# Editing an antibody Fv against the plasma kallikrein Apple domain

Target, the Apple domain of human plasma kallikrein: CHSKIYPGVDFGGEELNVTFVKGVNVCQETCTKMIRCQFFTYSLLPEDCKEEKCKCFLRLSMDGSPTRIAYGTQGSSGYSLRLC

Starting Fv, numbered sequentially along each chain: VH: EVQLVESGGGLVQPGGSLRLSCAASGFDIKDSSMNWVRQAPGKGLEWVGEIRYKTNKWTTHYAESVKGRFTISRDDSKNSLYLQMNSLKTEDTAVYYCARIYDGPYDDDDDDYPYLPWGQGTTVTVSS VL: DIVMTQTPLSLSVTPGQPASISCKSSQSMKHKFAARFLNWVLQKPGQSPQRLIYELSKRISGVPDRFSGSGSGTDFTLKISRVEAEDVGVYYCMQHLLLMTFGQGTKLEIK

Predicted starting complex, target first:
């Protein structure tokens, strides 16, 4: 269980929802409040951002681990705090 | 008060079509993944498919046994879920149930989650 | 695709005796994830299915405390400490984390 945010990393998995939020910590809070969300990616790509809010991708997998991990991406990823 | 009511079942010949409905009352389906589950006579429960919600852009998933033949849709303004069944086969004979999985904001103190309803089902018979 | 495998598929029990039903998932689930999304469903004769246990071990309101659920990893168990006549029916384990999949069912009968 980690509260850590992983910069430059994309956590892939089954996509439950995408929301626009103001900051990576709000993305983590959003994932934490959604019962099936296990991990998230907060994108900083220009096409994913609008007026200080960026896409928060809310995801899951069967064992709670990302099914794909991409490095060197523009964004940050982390885990739901419920998994702690 | 919290209720799912399935309807639209009936007798149909192989190759035919049928449309099932599921009406929800006592709760709003807006933030829920809505699912169809079926049970063939004398058999176990089998998941048929799901449709997610608006913010997920209505993503659907289907069991392999029904892909390309069944289409799930929903109308949140009517609080209703639908199953369009085409090219029906005798193995599609079953009682069909709808079911709800809530994906909205949830606090651990919230007790709405334990009351996910099962309807009484609607019977589809595919026979010559 | 996650396959849930139940054993036994049929169980005949003398009233007052315990019963145990096993459910195994084809992929490992972390204990915390299993606790959230592993359910047991009971279908009594002539009725539609009803949830019995949610979040691995929590009883739905009105379910007697003789029912208990547990497990971790790939192995999950429903126990009935003292079987009663009204417990007859078919028990299914179900996961709803990734899609919604059911075990084959275990038919519980009174001997």

All structures and outcomes here are computed predictions, not laboratory measurements.

## Step 1: heavy-chain N56→V + P105→D + light-chain H96→S

Heavy-chain N56 hydrogen-bonds to the target backbone at E15 and L16, and P105 grazes target K33. The backbone of light-chain H96 bonds to target R36. Modelled with the target, this variant seems a weaker binder, so the start remains the working design.

V56 rests against target N17 and V18, D105 forms a salt bridge with target R82, and S96 nearly loses touch with target R36. The new bridge may not repay the lost hydrogen bonds, though no single edit can be blamed.

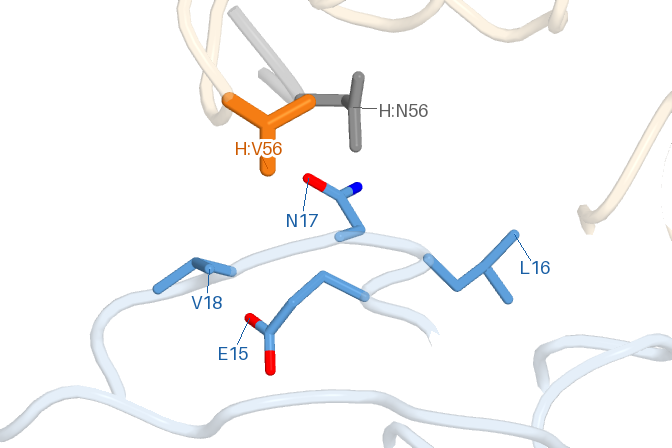
Heavy-chain N56→V beside target E15 to V18, with the old side chain gray, the new one orange and target residues blue. Each close-up shows one of several predicted models, with close polar atoms joined by dashes; some don't hold up in repeat predictions, and the text doesn't count them.

## Step 2: heavy-chain G104→W + light-chain R36→L + F37→Y

Heavy-chain G104 skims target K33 and M34. Light-chain R36 sits near the similarly positive target R82, while F37 lies against target I35 and R36. Predicted binding comes out about equal to the working design's, and the edits are dropped.

W104 reaches target N17 and T19, L36 leans on R82, and Y37 adds a hydrogen bond to the I35 backbone. Hydrogen bonds lost at heavy-chain N56 and Y106 may offset these gains.

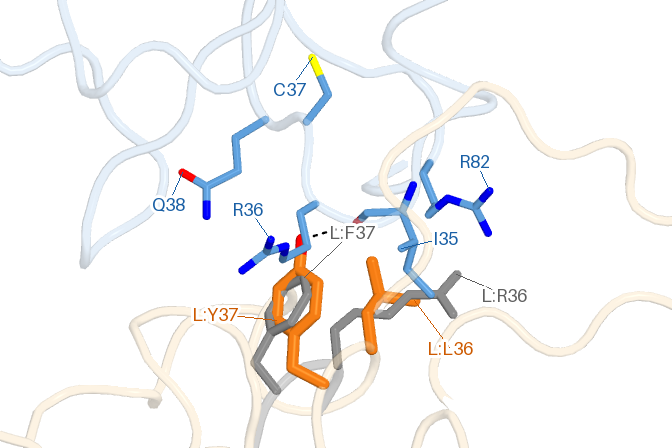
Light-chain F37→Y + R36→L with target I35 to Q38 and R82.

## Step 3: heavy-chain Y106→W + light-chain K32→Y + R36→M

Heavy-chain Y106 touches target I35 and bonds through its backbone to K33 and R82. Light-chain K32 bonds to the target L83 backbone, and light-chain R36 neighbours target R82. In the model these edits appear neutral, and none is kept.

W106 retains only a bond to target K33, Y32 touches L83 without bonding, and M36 rests on R82. Relief of charge repulsion plausibly balances the lost contacts.

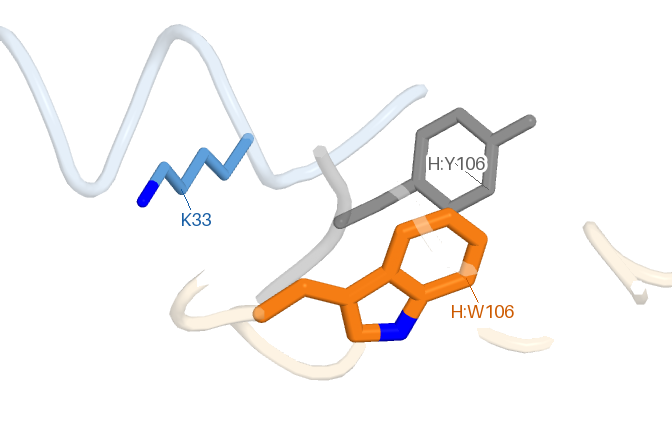
Heavy-chain Y106→W near target K33, with the old binder laid onto the new pose.

## Step 4: light-chain M29→W + L97→D + L98→K

M29 has no lasting target contact, but L97 covers target L60 and M62, and L98 meets E14 and M62. The mutant is predicted to bind far less avidly than the working design and is discarded.

No reliable pose emerges, so the new contacts are unknown. One likely cost is placing two charges, which prefer water, against a hydrophobic patch.

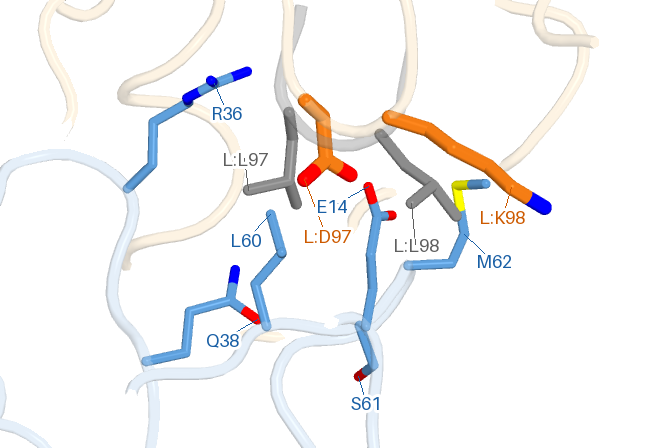
Light-chain L97→D + L98→K with target residues including E14, L60 and M62.

## Step 5: heavy-chain D107→W + Y113→W + light-chain R36→L

Heavy-chain D107 brushes target R82, and Y113 rests on target I35. Light-chain R36 again faces R82. Predicted affinity holds steady, so the working design stands.

W107 covers target I35 and R82, and L36 also reaches I35, but W113 loses contact. The packing seems to be redistributed without a net gain.

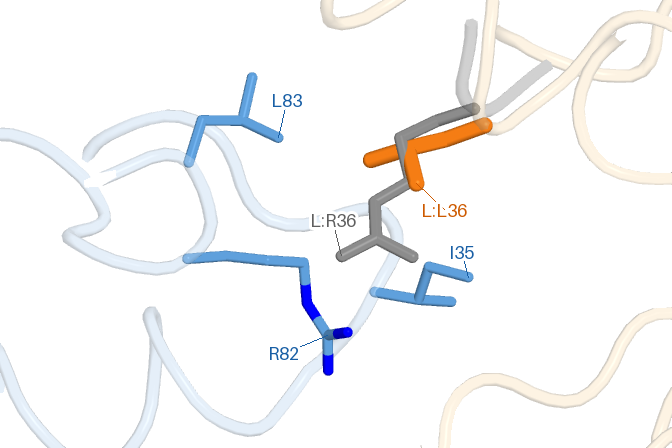
Light-chain R36→L with target I35, R82 and L83.

## Step 6: heavy-chain D103→W + light-chain E55→M + Q95→W

Heavy-chain D103 forms a salt bridge with target R36 and touches M34. Light-chain E55 and Q95 only graze target I35 and M62, respectively. Binding is expected to fall sharply, and the edits are rejected.

The model cannot place this variant with confidence. Losing the acidic partner of target R36 is a plausible cause, although two bulky tryptophans could also crowd the loops.

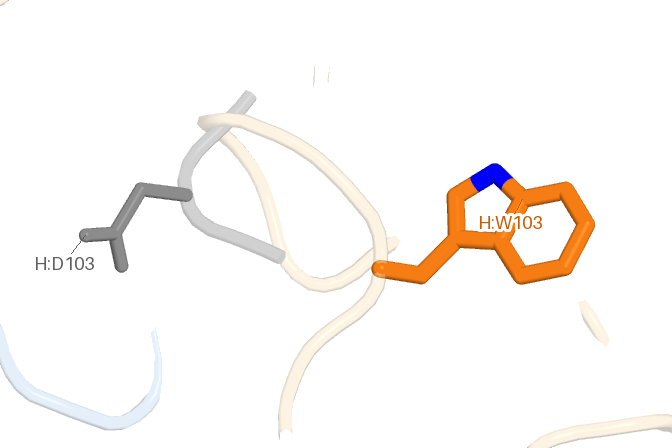
Heavy-chain D103→W, with the old binder laid onto the new pose and no target residues drawn.

## Step 7: heavy-chain N56→V + Y106→D + light-chain K32→I

Heavy-chain N56 bonds to the target backbone at E15 and L16, while Y106 lies on target I35. Light-chain K32 bonds to target L83. The modelled variant seems a weaker binder and is set aside.

V56 meets target N17 and V18, D106 keeps I35 and gains a salt bridge to R82, and I32 touches R82 and L83. Hydrogen bonds to the target backbone disappear at heavy-chain 53 and 56 and light-chain 32, which together may outweigh the bridge.

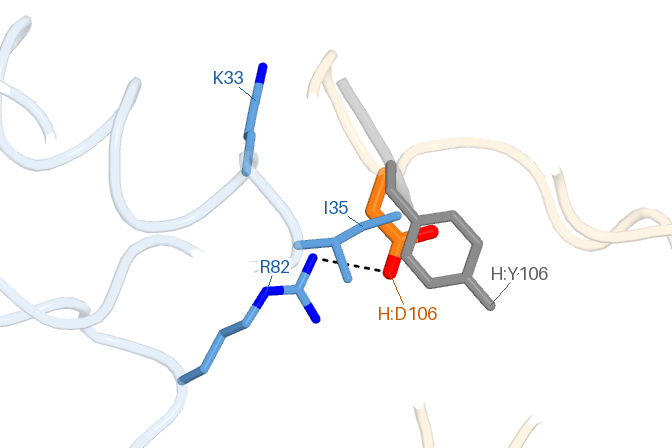
Heavy-chain Y106→D with target K33, I35 and R82.

## Step 8: heavy-chain T55→S + Y102→N + Y115→S

T55 hydrogen-bonds to target N17, Y102 skims target I35, and Y115 makes no regular contact. Predicted binding comes out weaker than for the working design, which is retained.

Each replacement has the same contacts as its predecessor, yet heavy-chain R52 loses its salt bridge to target E14, and Y53 and N56 each lose a hydrogen bond. The effect looks indirect: perhaps the removed aromatic rings help support the loops.

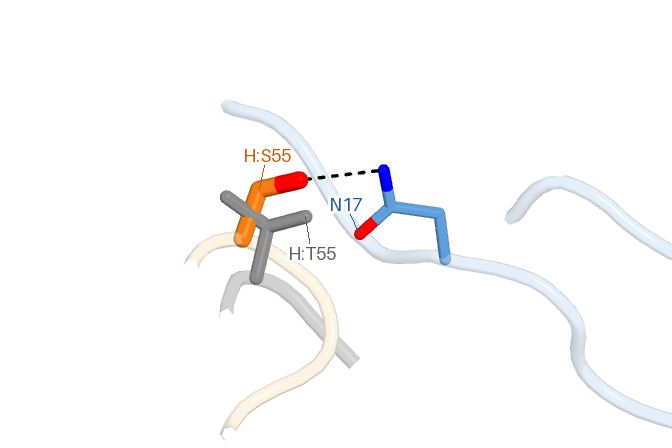
Heavy-chain T55→S beside target N17.

## Step 9: heavy-chain R52→D + light-chain F33→T + R36→Q

Heavy-chain R52 pairs with target E14 and bonds to the E15 backbone. Light-chain F33 touches target Q38 and L83, with light-chain R36 near R82. The edits appear to compromise predicted binding severely and are dropped.

There is no trustworthy pose to inspect. The charge reversal is the leading suspect, since it would replace a salt bridge with two acids facing each other.

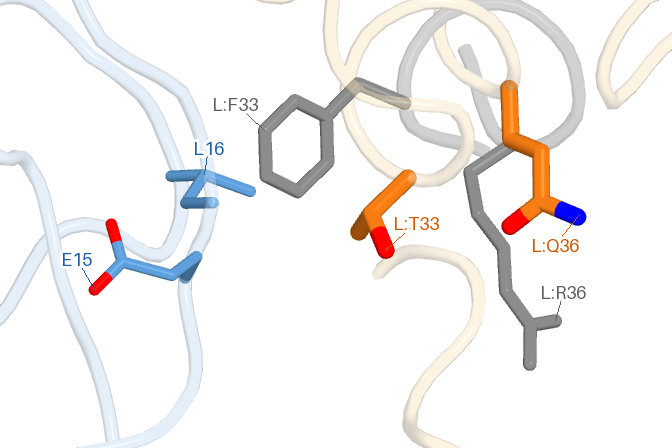
Light-chain F33→T + R36→Q with target E15 and L16, the old binder laid onto the new pose.

## Step 10: heavy-chain N56→H + light-chain K32→V + H96→E

Heavy-chain N56 hydrogen-bonds to target E15 and L16, light-chain K32 to target L83, and light-chain H96 to target R36. By prediction, the mutant should bind much less avidly, and it is not kept.

Its placement is too uncertain for contacts to explain the result. Both replacements of H96 occur in weaker variants, hinting that this histidine matters without proving it.

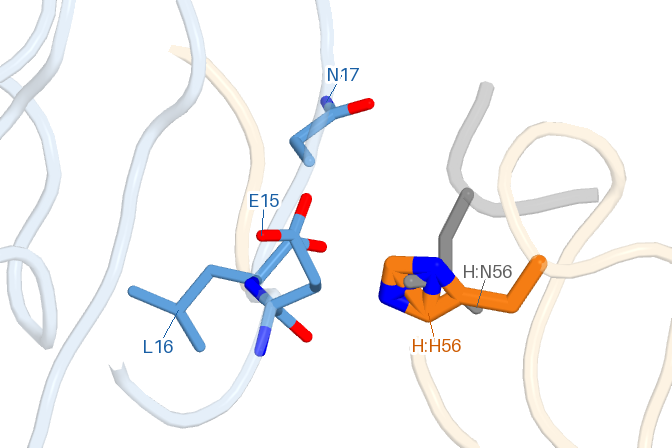
Heavy-chain N56→H with target E15, L16 and N17.

## Step 11: light-chain F33→Y + F37→Y + L98→Y

F33 lies against target Q38 and L83, F37 against I35 and R36, and L98 against E14 and M62. Computed affinity stays about the same, leaving the working design unchanged.

The tyrosines preserve those contacts, and Y33 and Y37 add bonds to the target backbone at G64 and I35. These sites seem to have room for tyrosine, but a new hydrogen bond may earn little when it replaces one to water.

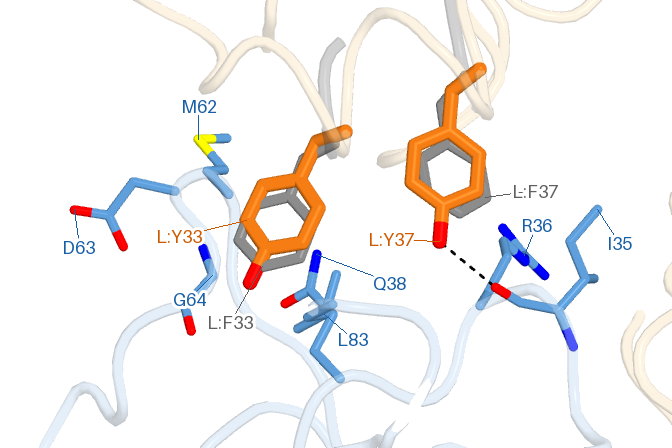
Light-chain F33→Y + F37→Y with target residues including I35, Q38, G64 and L83.

## Step 12: heavy-chain Y53→P + light-chain F33→N + F37→Y

Heavy-chain Y53 bonds to the target L16 backbone and touches N17. Light-chain F33 and F37 together cover target I35, R36, Q38 and L83. Binding is expected to drop steeply, so the edits are discarded.

No dependable structure results. Removing aromatic rings from both chains at once may cost too much packing, but this does not show that either removal is harmful alone.

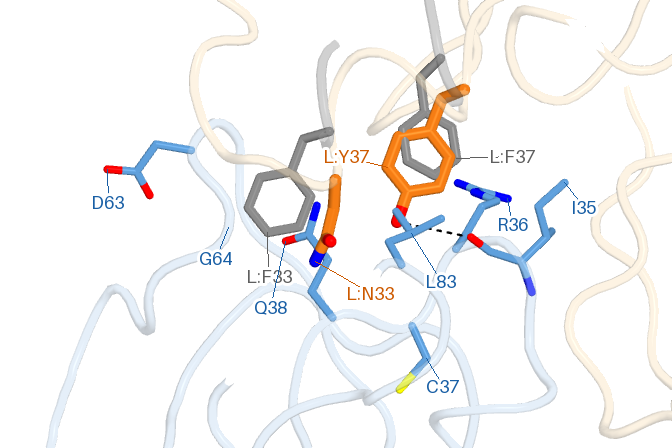
Light-chain F33→N + F37→Y with target residues including I35, R36, Q38 and L83.

## Step 13: heavy-chain T55→Q + light-chain F37→M + L98→R

Heavy-chain T55 bonds to target N17. Light-chain F37 rests on target I35 and R36, and L98 on target E14 and M62. In the model this variant seems a far weaker binder, and it is rejected.

The complex cannot be reliably modelled. As in step 4, a positive charge near target M62 may be unwelcome, though losing the flat ring at light-chain 37 could matter too.

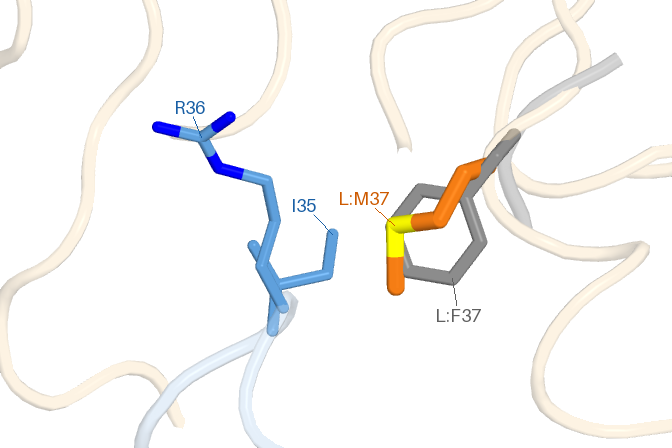
Light-chain F37→M with target I35 and R36.

## Step 14: heavy-chain P105→Y + light-chain K32→Y + F37→Y

Heavy-chain P105 grazes target K33. Light-chain K32 holds target L83, and F37 covers target I35 and R36. Predicted binding comes out level with the working design, which stays.

Y105 reaches target T30 and K33, Y32 touches H2 and L83, and Y37 bonds to I35 and R82. Heavy-chain N56, D103 and Y106 each lose a contact, possibly cancelling the benefit.

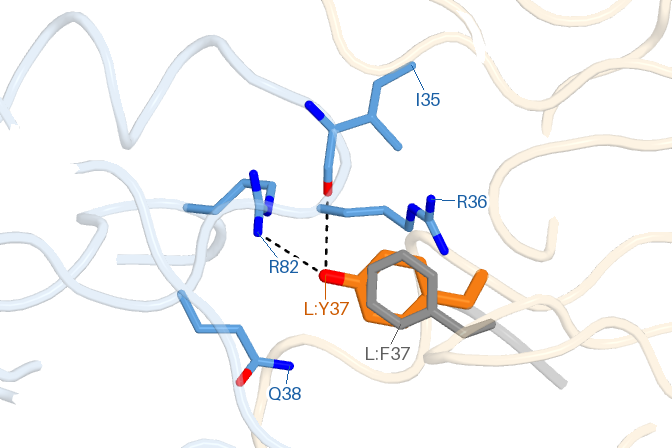
Light-chain F37→Y with target I35, R36, Q38 and R82.

## Step 15: heavy-chain N56→V + P114→Q + light-chain F37→Y

Heavy-chain N56 bonds to the target backbone at E15 and L16, while P114 has no lasting contact. Light-chain F37 lies on target I35 and R36. The edits appear to boost predicted binding, and all three enter the working design.

V56 settles against target E15 and N17, Y37 adds a hydrogen bond to Q38, and Q114 stays out of contact. Elsewhere, heavy-chain E50 gains a salt bridge with target R36, and heavy-chain H61 bonds to target E14. Earlier variants carrying V56 or Y37 showed no gain, so either their pairing or a loop freed of its proline may be responsible.

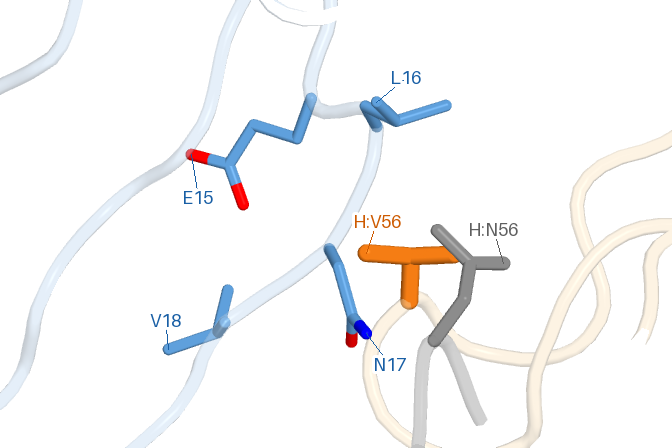
Heavy-chain N56→V with target E15 to V18.

## Step 16: heavy-chain D103→Y + Y106→W + light-chain E55→F

In the updated working design, heavy-chain D103 pairs with target R36, and Y106 contacts target K33 and I35. Light-chain E55 now touches target I35 and pairs with R82. The mutant is predicted to bind far less avidly and is dropped.

No credible pose is found. W106 was tolerated in step 3, so suspicion falls on replacing the two acids that answer the target's arginines.

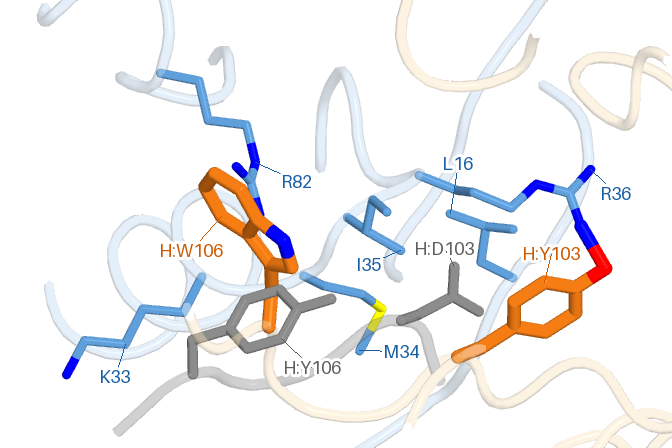
Heavy-chain D103→Y + Y106→W with target L16, K33 to R36, and R82.

## Step 17: heavy-chain Y53→P + Y106→I + light-chain L98→H

Heavy-chain Y53 now rests on target L16 and N17, and Y106 contacts target K33 and I35. Light-chain L98 touches target E14, L60 and M62. Predicted affinity goes up, and these edits are carried forward.

P53 keeps target N17, H98 keeps M62, and I106 preserves both the K33 backbone bond and the I35 packing, suggesting that a ring is unnecessary there. Heavy-chain D31 and T55 gain bonds to target N17 and V18, although the heavy-chain E50 bridge and H61 bond vanish. A better fit along that target strand is possible, but the contacts do not clearly explain the gain.

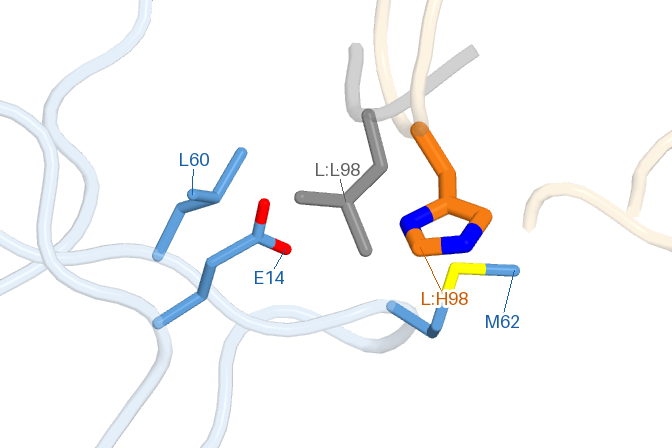
Light-chain L98→H with target E14, L60 and M62.

## Step 18: light-chain H31→T + F33→Q + R36→W

H31 lies against target Q38, D63 and G64, and F33 against target L83. Light-chain R36 presses on target R82 despite their like charges. Binding is expected to increase, and the variant becomes the working design.

T31 bonds to the target D63 backbone, Q33 keeps L83, and W36 spreads across Q38, R82 and L83. Leucine and methionine also removed the repulsion, in variants that gained nothing. Tryptophan's broad ring may therefore add useful packing, though the accompanying edits and changed background could contribute.

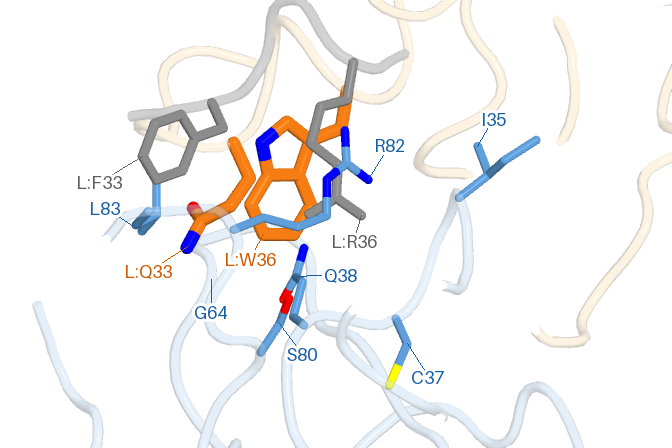
Light-chain R36→W + F33→Q with target residues including Q38, R82 and L83.

## The final design

The best design combines steps 15, 17 and 18. It has a confidently modelled interface and is predicted to bind far better than the start.

Final sequence: VH: EVQLVESGGGLVQPGGSLRLSCAASGFDIKDSSMNWVRQAPGKGLEWVGEIRPKTVKWTTHYAESVKGRFTISRDDSKNSLYLQMNSLKTEDTAVYYCARIYDGPIDDDDDDYQYLPWGQGTTVTVSS VL: DIVMTQTPLSLSVTPGQPASISCKSSQSMKTKQAAWYLNWVLQKPGQSPQRLIYELSKRISGVPDRFSGSGSGTDFTLKISRVEAEDVGVYYCMQHLHLMTFGQGTKLEIK

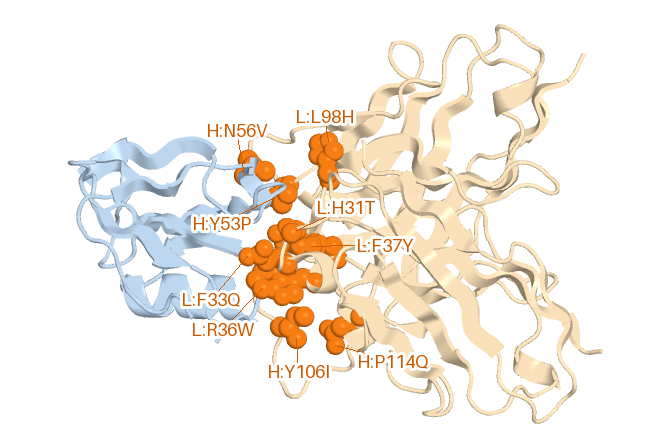
The final complex, with the target pale blue, the binder pale orange and side chains changed from the start as orange spheres.

## What this target wants

The predictions favor matched charges at three sites: heavy-chain R52 with target E14, heavy-chain D103 with target R36, and light-chain E55 with target R82. Every variant replacing one of these fares far worse, although none is changed alone.

Around those pairs, they favor mostly uncharged packing. Compact heavy-chain P53, T55 and V56 fit the target strand from E15 to V18, with threonine supplying hydrogen bonds. Hydrophobic heavy-chain I106 covers target I35. Aromatic light-chain W36 and Y37 span target R36, Q38, R82 and L83, while light-chain L97 and H98 cover target M62.

The predictions argue against placing full charges at light-chain 97 and 98, swapping the paired acids for bulky hydrophobic residues and, more tentatively, replacing light-chain H96. Extra contacts often leave predicted binding unchanged, and the same edit can appear in both weaker and stronger variants, so these preferences are best supported in combination.